User: The binder covers a mostly helical surface on a PaaX family transcriptional regulator C-terminal domain-containing protein from Micrococcaceae.

The target is: MRPKVAQWWDLTALDEQFGDFLSLYGGAVQQWSALVGENPGDALAASTPELRREAFRYYIPMLTLWRRFPYRDPSLPLEYLPEGWKGPAARNAFLSTHRLIAPLAAAHAHELIHSGARLAAP

The starting minibinder is: MLSEREREREREREREREREERELYKATIKFYEKIIEEAVKSGISREEFKRIIKIIRYYTFEEGEKLGIDLSGEVEDLEEFMEEVLQELEKKR

Backbone model:
């Protein structure tokens, strides 16, 4: 999805979308850290193939949804943003979850590729 | 009304926001670029590469359905991007 050029009335719609993201993923890093701890390197080192697959299944849709948002936030003074602007919170939720589980998801992607290479070889 | 201290804090917040925006951009692009690069290096067939794309598509649509959101446009954009990158890499062989 291409980012839209923000206009004044579009900011309310954008903030609603940030709210939707937060309703789905605002607790994601807490859920994952309860499962794998807070250190991504330790989480990866201790992970099973099933955990890496589940991280991949979780991460891909989250990443896909996040791509809806414009690359840059509107560069307006805070007083011109809708009351209770959710952009920073949504960004923090995505980044914190990404930092924790993207290595797990990437490891599963590597395993998919490696399995395909074995199938392609005689 | 802004003091010099308040202006410096605003500039620092702006620099922090720019760093975060760059990290977000890298996260969304580098994950898929890495998959494509590893697929090409591994010698995976075009058919197997399309299977990996189908898995990504399946997880995206399955989760979108559970969440009540339509991600089909975003998935089509991703599929087109990955296919374009694959074609460019095949030309350079």
């Amino acid at each position: 999805m291409r980012p839209k050029v923000a206009q004044w009335w579009d900011l309310t719609a954008l903030d609603e979308q940030f709210g939707d993201f937060l309703s789905l993923y605002g607790g994601a890093v807490q859920q994952w850290s309860a499962l794998v701890g807070e250190n991504p390197g330790d989480a990866l080192a201790a992970s099973t193939p099933e955990l890496r697959r589940e991280a991949f299944r979780y991460y891909i849709p989250m990443l896909t949804l996040w791509r809806r948002f414009p690359y840059r936030d509107p560069s307006l003074p805070l007083e011109y943003l809708p009351e209770g602007w959710k952009g920073p919170a949504a960004r923090n939720a995505f980044l914190s979850t990404h930092r924790l589980i993207a290595p797990l998801a990437a490891a599963h992607a590597h395993e998919l590729i490696h399995s395909g290479a074995r199938l392609a070889a005689p | 009304m802004l003091s010099e201290r308040e202006r410096e804090r605003e500039r620092e917040r702006e620099r922090e926001r720019e760093r975060e925006e760059r990290e977000l951009y890298k996260a969304t692009i580098k994950f898929y670029e890495k998959i494509i690069e590893e697929a090409v290096k591994s010698g995976i067939s075009r058919e197997e590469f399309k299977r990996i794309i189908k898995i990504i598509r399946y997880y995206t649509f399955e989760e979108g359905e559970k969440l009540g959101i339509d991600l089909s446009g975003e998935v089509e954009d991703l599929e087109e991007f990955m296919e374009e990158v694959l074609q460019e890499l095949e030309k350079k062989r």

What is that surface like?

Expert: It has a hydrophobic stretch, including Phe56, Ile60, Leu63, Phe94 and Ile113, bordered by arginines such as Arg57, Arg68 and Arg99. The binder covers it mainly with its first two helices. All structures and binding changes here are computed predictions, with no lab measurement behind them.

User: What does E38Q/R51V/E74D do? Binder Glu38 hydrogen-bonds to target His110, Arg51 grazes Leu112, and Glu74 forms a salt bridge with Arg68.

Expert: Predicted binding is essentially unchanged, so the start remains the current lead. Gln38 rests against His110 and Ile113, Val51 makes no steady contact, and the shorter Asp74 keeps the salt bridge.

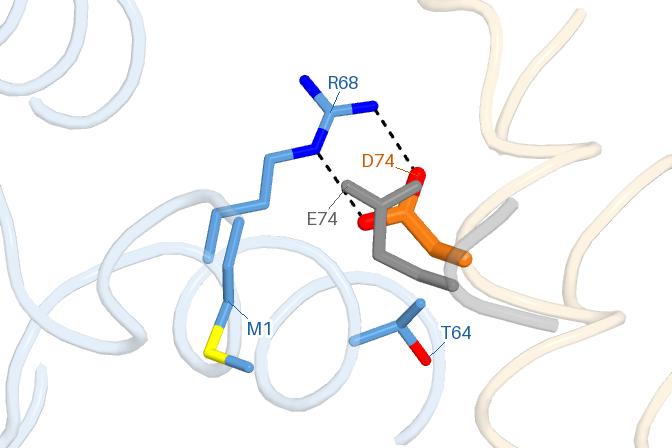
E74D near target Thr64 and Arg68, with the old side chain gray, the new one orange and target residues blue. Here and below, any dashes link polar atoms that lie close in one sampled model; the text follows the consensus of the predictions, so the two can differ.

User: And A39K? Binder Ala39 sits against target Ile113.

Expert: Predicted affinity falls sharply, and the mutant has no reliable placement on the target. A long, charged lysine probably fits poorly where a methyl group meets a hydrophobic side chain.

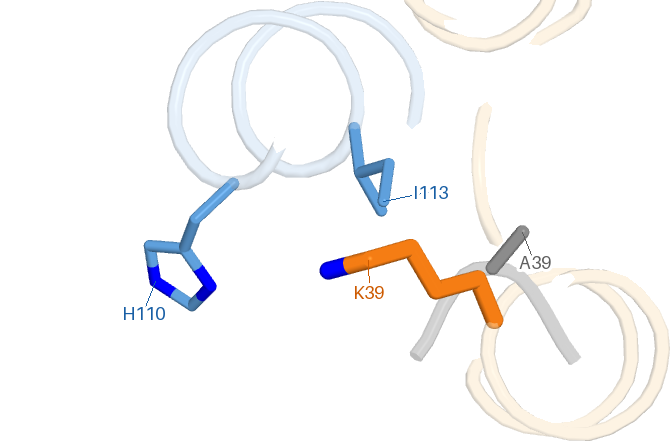
A39K overlaid on the earlier pose, beside target His110 and Ile113.

User: What about E23I/I52M? Binder Glu23 touches target Leu95 and pairs with Arg99, while Ile52 contacts Leu112 and Ile113.

Expert: This ranks far lower, with no dependable binding geometry. Isoleucine cannot form the salt bridge, which may matter, but the two substitutions are not separated.

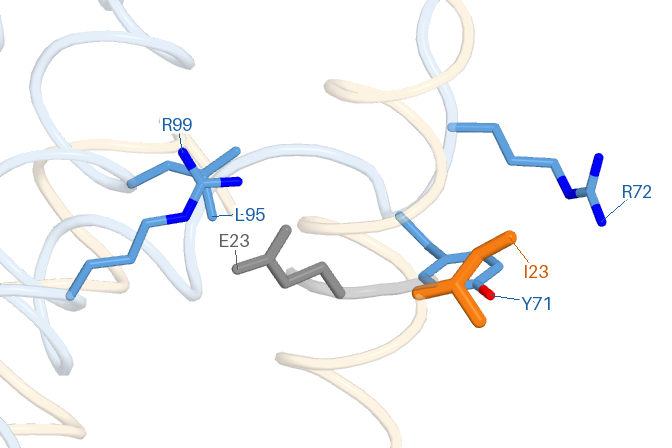
E23I overlaid on the earlier pose, near target Leu95 and Arg99.

User: Next is F31M/Y32E. Binder Phe31 nestles among target Phe56, Tyr59, Ile60, Leu63, Ala105 and Ala106, and Tyr32 lies against Ile60 and Leu63.

Expert: Computed binding goes down steeply, and the complex becomes uncertain. Removing both rings while bringing a charge to a hydrophobic patch is the likely cause.

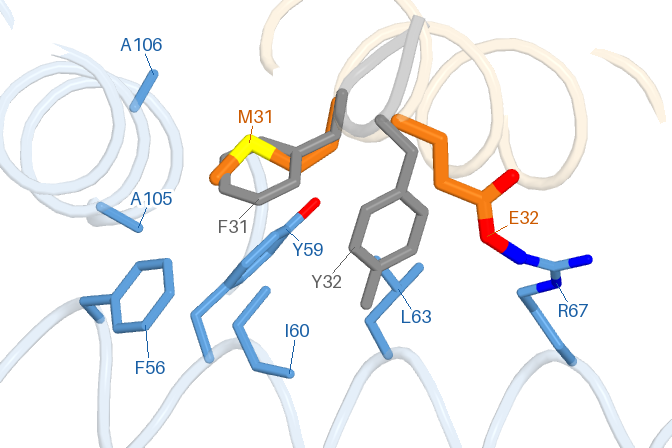
F31M/Y32E with target Phe56, Tyr59, Ile60 and Leu63.

User: How does Y32F/E62L fare? Binder Tyr32 covers target Ile60 and Leu63, and Glu62 pairs with Arg57.

Expert: Predicted binding is greatly reduced, leaving no trustworthy pose. The mutant gives up a hydroxyl and a charge, and the starting contacts do not reveal which loss matters.

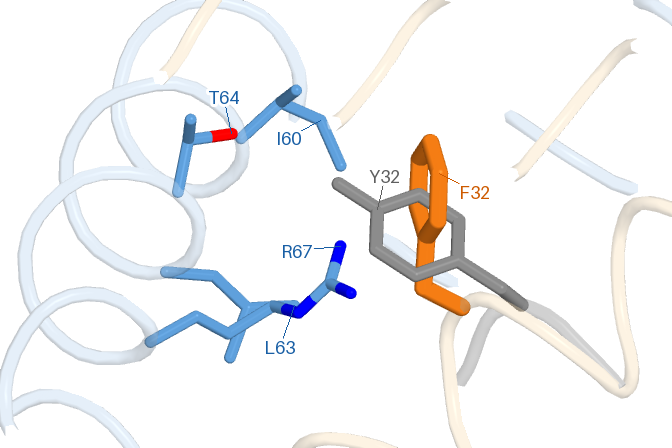
Y32F near target Ile60, Leu63, Thr64 and Arg67.

User: And E48L/L67F/D77M? Binder Glu48 touches target Gly116, Leu67 meets the target's Leu24, and Asp77 has no lasting contact.

Expert: It ranks much lower and cannot be placed with confidence. These few contacts do not explain so large a drop.

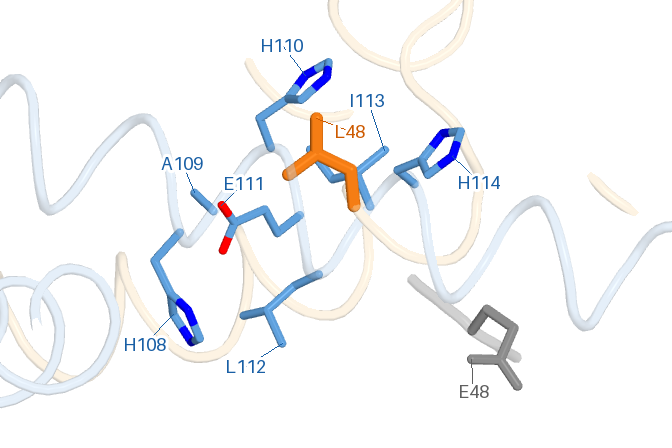
E48L overlaid on the earlier pose, near target Leu112, Ile113 and His114.

User: What happens with T60N? Binder Thr60 rests against target Thr64.

Expert: Predicted affinity rises sharply, and this becomes the current lead. Asn60 keeps the contact and adds a hydrogen bond to Thr64. Its amide reaches farther than threonine's hydroxyl, which probably lets it satisfy this polar spot beside the hydrophobic patch.

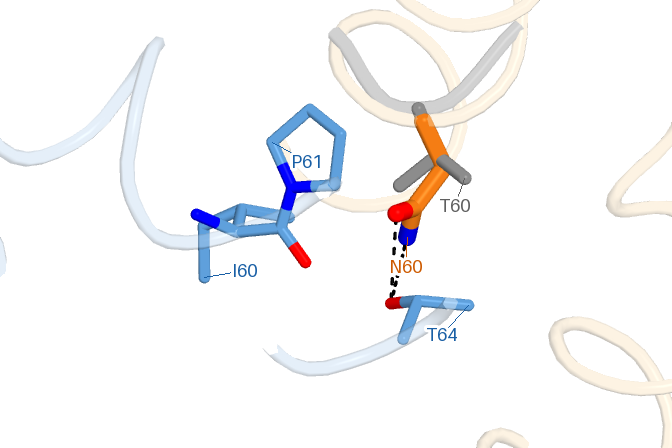
T60N with target Ile60, Pro61 and Thr64.

User: What about A27T/F31Y/L78F? Binder Ala27 contacts target Phe94 and His98, Phe31 fills its hydrophobic pocket, and Leu78 brushes Thr64 and Arg67.

Expert: Computed binding drops far below the current lead, with no clear pose. All three side chains grow, so crowding or burial of a new hydroxyl could be responsible.

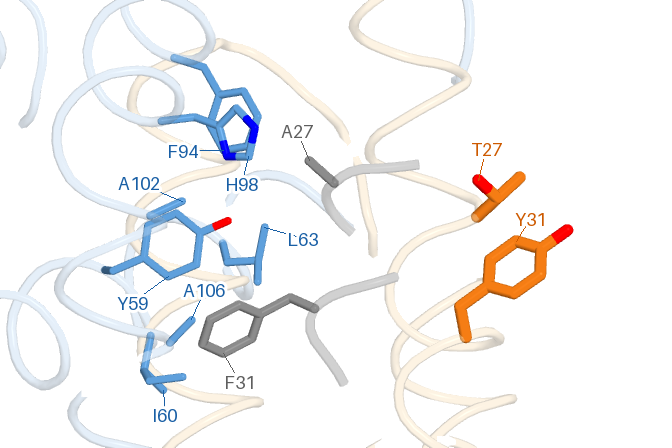
F31Y and A27T overlaid on the earlier pose, near target Tyr59, Leu63, Phe94 and His98.

User: Then L24V/E38R/I56R? Binder Leu24 sits among target Trp66, Arg91, Phe94 and Leu95, Glu38 hydrogen-bonds to His110, and Ile56 touches Phe56.

Expert: Predicted binding is heavily reduced, and the docking is unreliable. Valine may underfill the pocket, and arginine at 56 would bring a charge to a hydrophobic contact, though neither is tested alone.

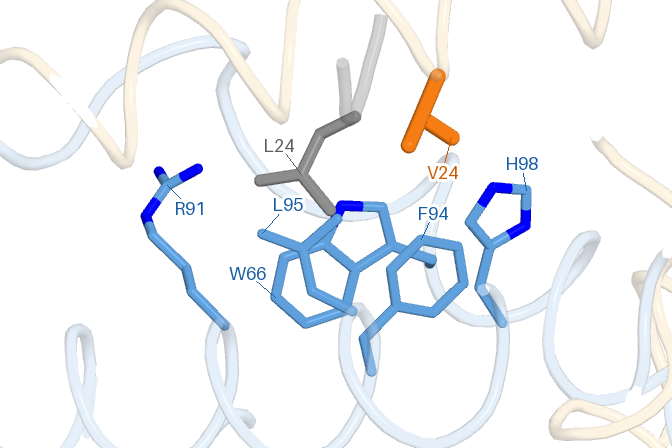
L24V overlaid on the earlier pose, among target Trp66, Arg91, Phe94 and Leu95.

User: How about I35L/E38L/N60H? Binder Ile35 touches target Ala109, while Glu38 and Asn60 hydrogen-bond to His110 and Thr64, respectively.

Expert: The mutant ranks far lower, without a credible pose. Histidine may be unable to reproduce asparagine's bond, but either leucine could contribute too.

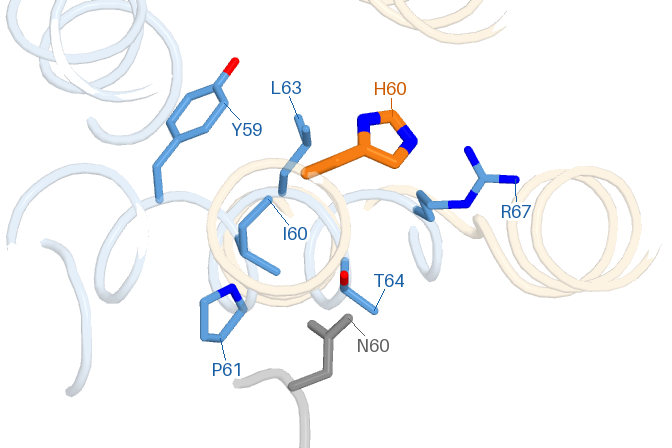
N60H overlaid on the earlier pose, near target Ile60, Pro61 and Thr64.

User: And R22N/T28S? In the current lead, Arg22 only skims target Tyr71, and Thr28 lightly touches Leu63, Trp66 and Arg67.

Expert: Predicted binding is improved, making this the current lead. Ser28 settles against Leu63 and hydrogen-bonds to Arg67, while Asn22 has no steady contact. Binder Leu24 gains a backbone hydrogen bond to Trp66, and Glu20 pairs with Arg99, though Ala27 loses His98. Dropping threonine's methyl may let the helix sit closer, but serine's contribution is not isolated.

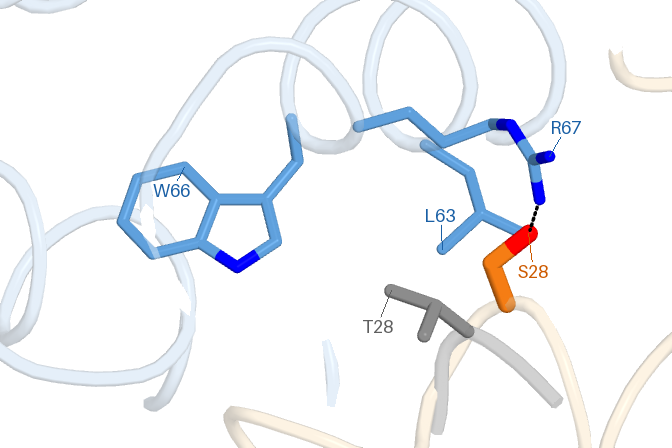
T28S with target Leu63, Trp66 and Arg67.

User: What does R51S/N60L/E74H do? Binder Arg51 now touches target Arg118, Asn60 bonds to Thr64, and Glu74 pairs with Arg68.

Expert: Predicted affinity falls a long way. Ser51 loses contact, Leu60 lies against Ile60 and Pro61 without the Thr64 bond, and His74 trades the salt bridge for a hydrogen bond. Binder Leu24 also loses its backbone bond. The new hydrophobic contacts apparently cannot make up for the polar ones lost.

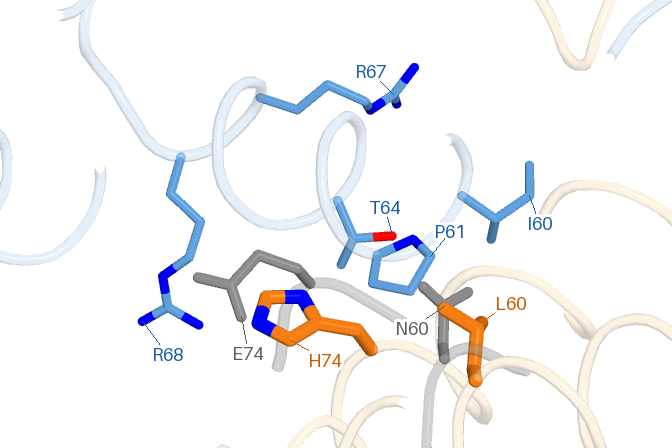
E74H and N60L with target Ile60, Pro61, Thr64 and Arg68.

User: Next is E21I/E63M/L67N. Binder Glu21 grazes target Arg91, Glu63 lies against Pro61, and Leu67 touches the target's Leu24.

Expert: Computed binding goes up, and all three substitutions join the current lead. Met63 and Asn67 keep the same partners, Ile21 skims Tyr71 and Arg72, and binder Glu20 loses its salt bridge. Methionine may suit proline's nonpolar ring better than glutamate does, but the contacts do not clearly explain the gain.

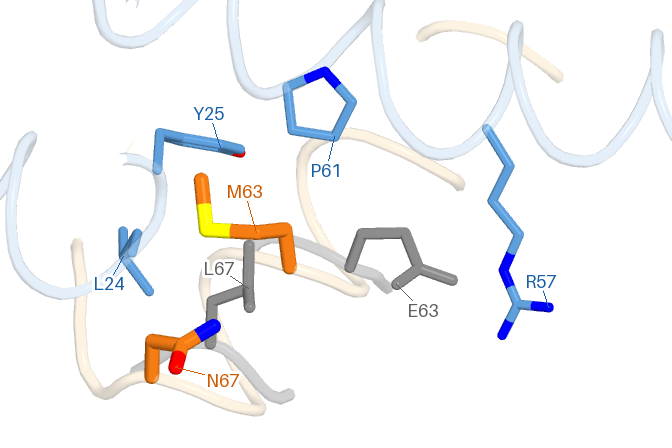
E63M and L67N with target Leu24, Tyr25, Arg57 and Pro61.

User: What about I35M/Y59L/E74D? Binder Ile35 contacts target Ala109, Tyr59 lies along Phe56 and Arg57, and Glu74 meets Thr64 and Arg68.

Expert: Predicted binding holds about level, so the current lead stays. Met35 keeps Ala109, Leu59 keeps both partners and adds Ile60, and Asp74 retains the salt bridge. An aromatic ring seems dispensable at binder position 59.

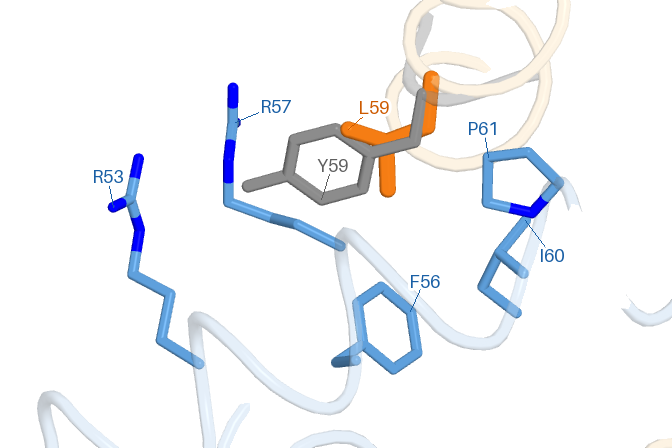
Y59L with target Phe56, Arg57 and Ile60.

User: And I52F? Binder Ile52 touches target Leu112 and Ile113.

Expert: It ranks about the same and is not kept. Phe52 also reaches Ala109, but binder Phe31 loses Phe56, and Ile44 loses Gly116 and Ala117. The gains and losses may cancel.

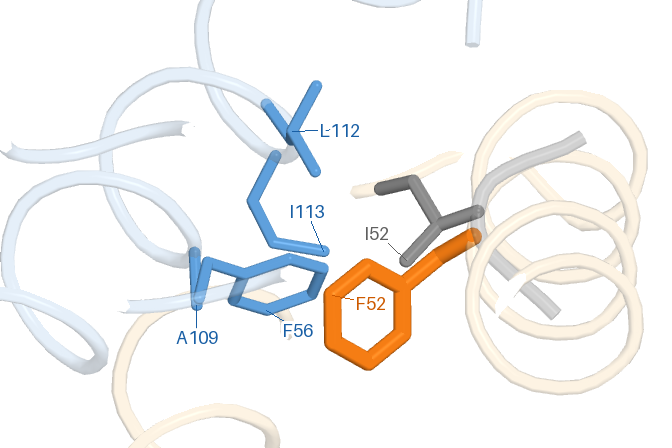
I52F with target Ala109, Leu112 and Ile113.

User: What of I52R/E74D, changing that same isoleucine and the binder glutamate paired with target Arg68?

Expert: Predicted affinity hardly moves, and the current lead stands. Arg52 lies against Ile113 and hydrogen-bonds to its backbone, Asp74 keeps the salt bridge, and binder Ile44 loses its contacts. Position 52 appears open enough to accommodate a charge.

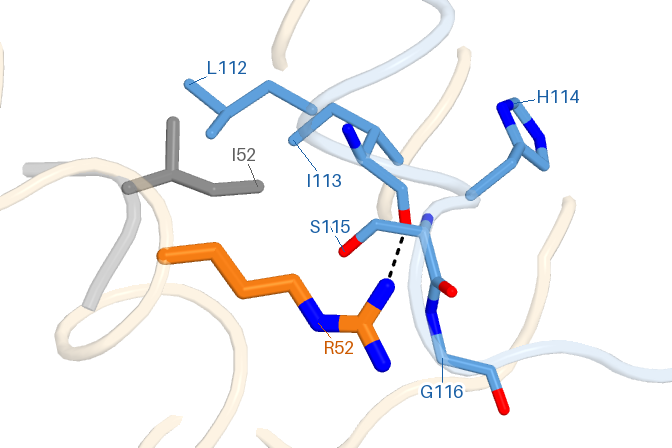
I52R with target Leu112, Ile113 and His114.

User: How does E38K/E62R/D70M fare? Binder Glu38 bonds to target His110, Glu62 pairs with Arg57, and Asp70 makes a backbone hydrogen bond to Arg68.

Expert: Computed binding is effectively unchanged, so none is carried forward. Lys38 touches His110 and Ile113, Arg62 sits near the like-charged Arg57, and Met70 keeps the backbone bond. Binder Glu20 regains its salt bridge to Arg99. The original polar contacts at 38 and 62 seem dispensable in this setting.

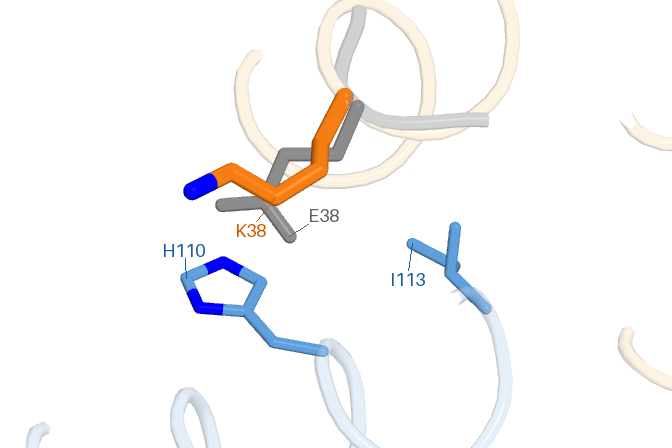
E38K with target His110 and Ile113.

User: And I44L? Binder Ile44, in a loop, touches target Ile113, Gly116 and Ala117.

Expert: Predicted binding stays much the same, leaving the current lead in place. Leu44 retains only Ile113, suggesting that the outer contacts add little.

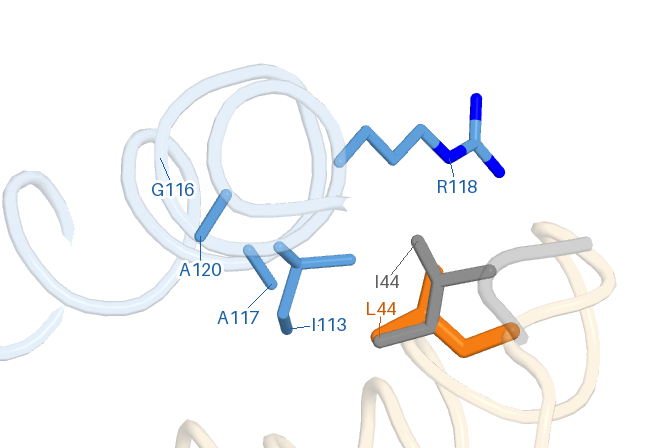
I44L with target Ile113, Gly116 and Ala117.

User: Which design ranks highest overall?

Expert: The one carrying E21I/R22N/T28S/T60N/E63M/L67N, which ranks far above the start and has a confidently predicted interface.

Its sequence is: MLSEREREREREREREREREINELYKASIKFYEKIIEEAVKSGISREEFKRIIKIIRYYNFEMGEKNGIDLSGEVEDLEEFMEEVLQELEKKR

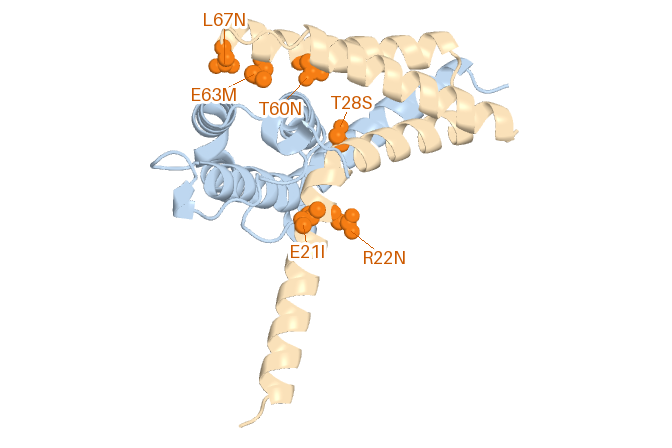
The whole final complex, with the target pale blue, the binder pale orange and side chains that differ from the start as orange spheres.

User: What does this target want from a binder?

Expert: The predictions favor hydrophobic anchors with well-placed hydrogen bonds beside them. Binder Leu24 fills the pocket by target Trp66 and Phe94, while Phe31 and Tyr32 cover Ile60 and Leu63. Mutants that change these anchors rank far lower, though each has other substitutions too.

The clearest single gain is asparagine at binder position 60, bonding to target Thr64. The predictions also favor serine at 28 by Arg67 and methionine at 63 by Pro61, each as part of a group, and either acidic residue serves at 74 opposite Arg68. Binder positions 35, 38, 44, 52 and 59 accept some variation.

They disfavor lysine in place of the small Ala39, and combinations that bring charge to the central hydrophobic patch, enlarge the snug residues at 27 and 31, or give up Asn60.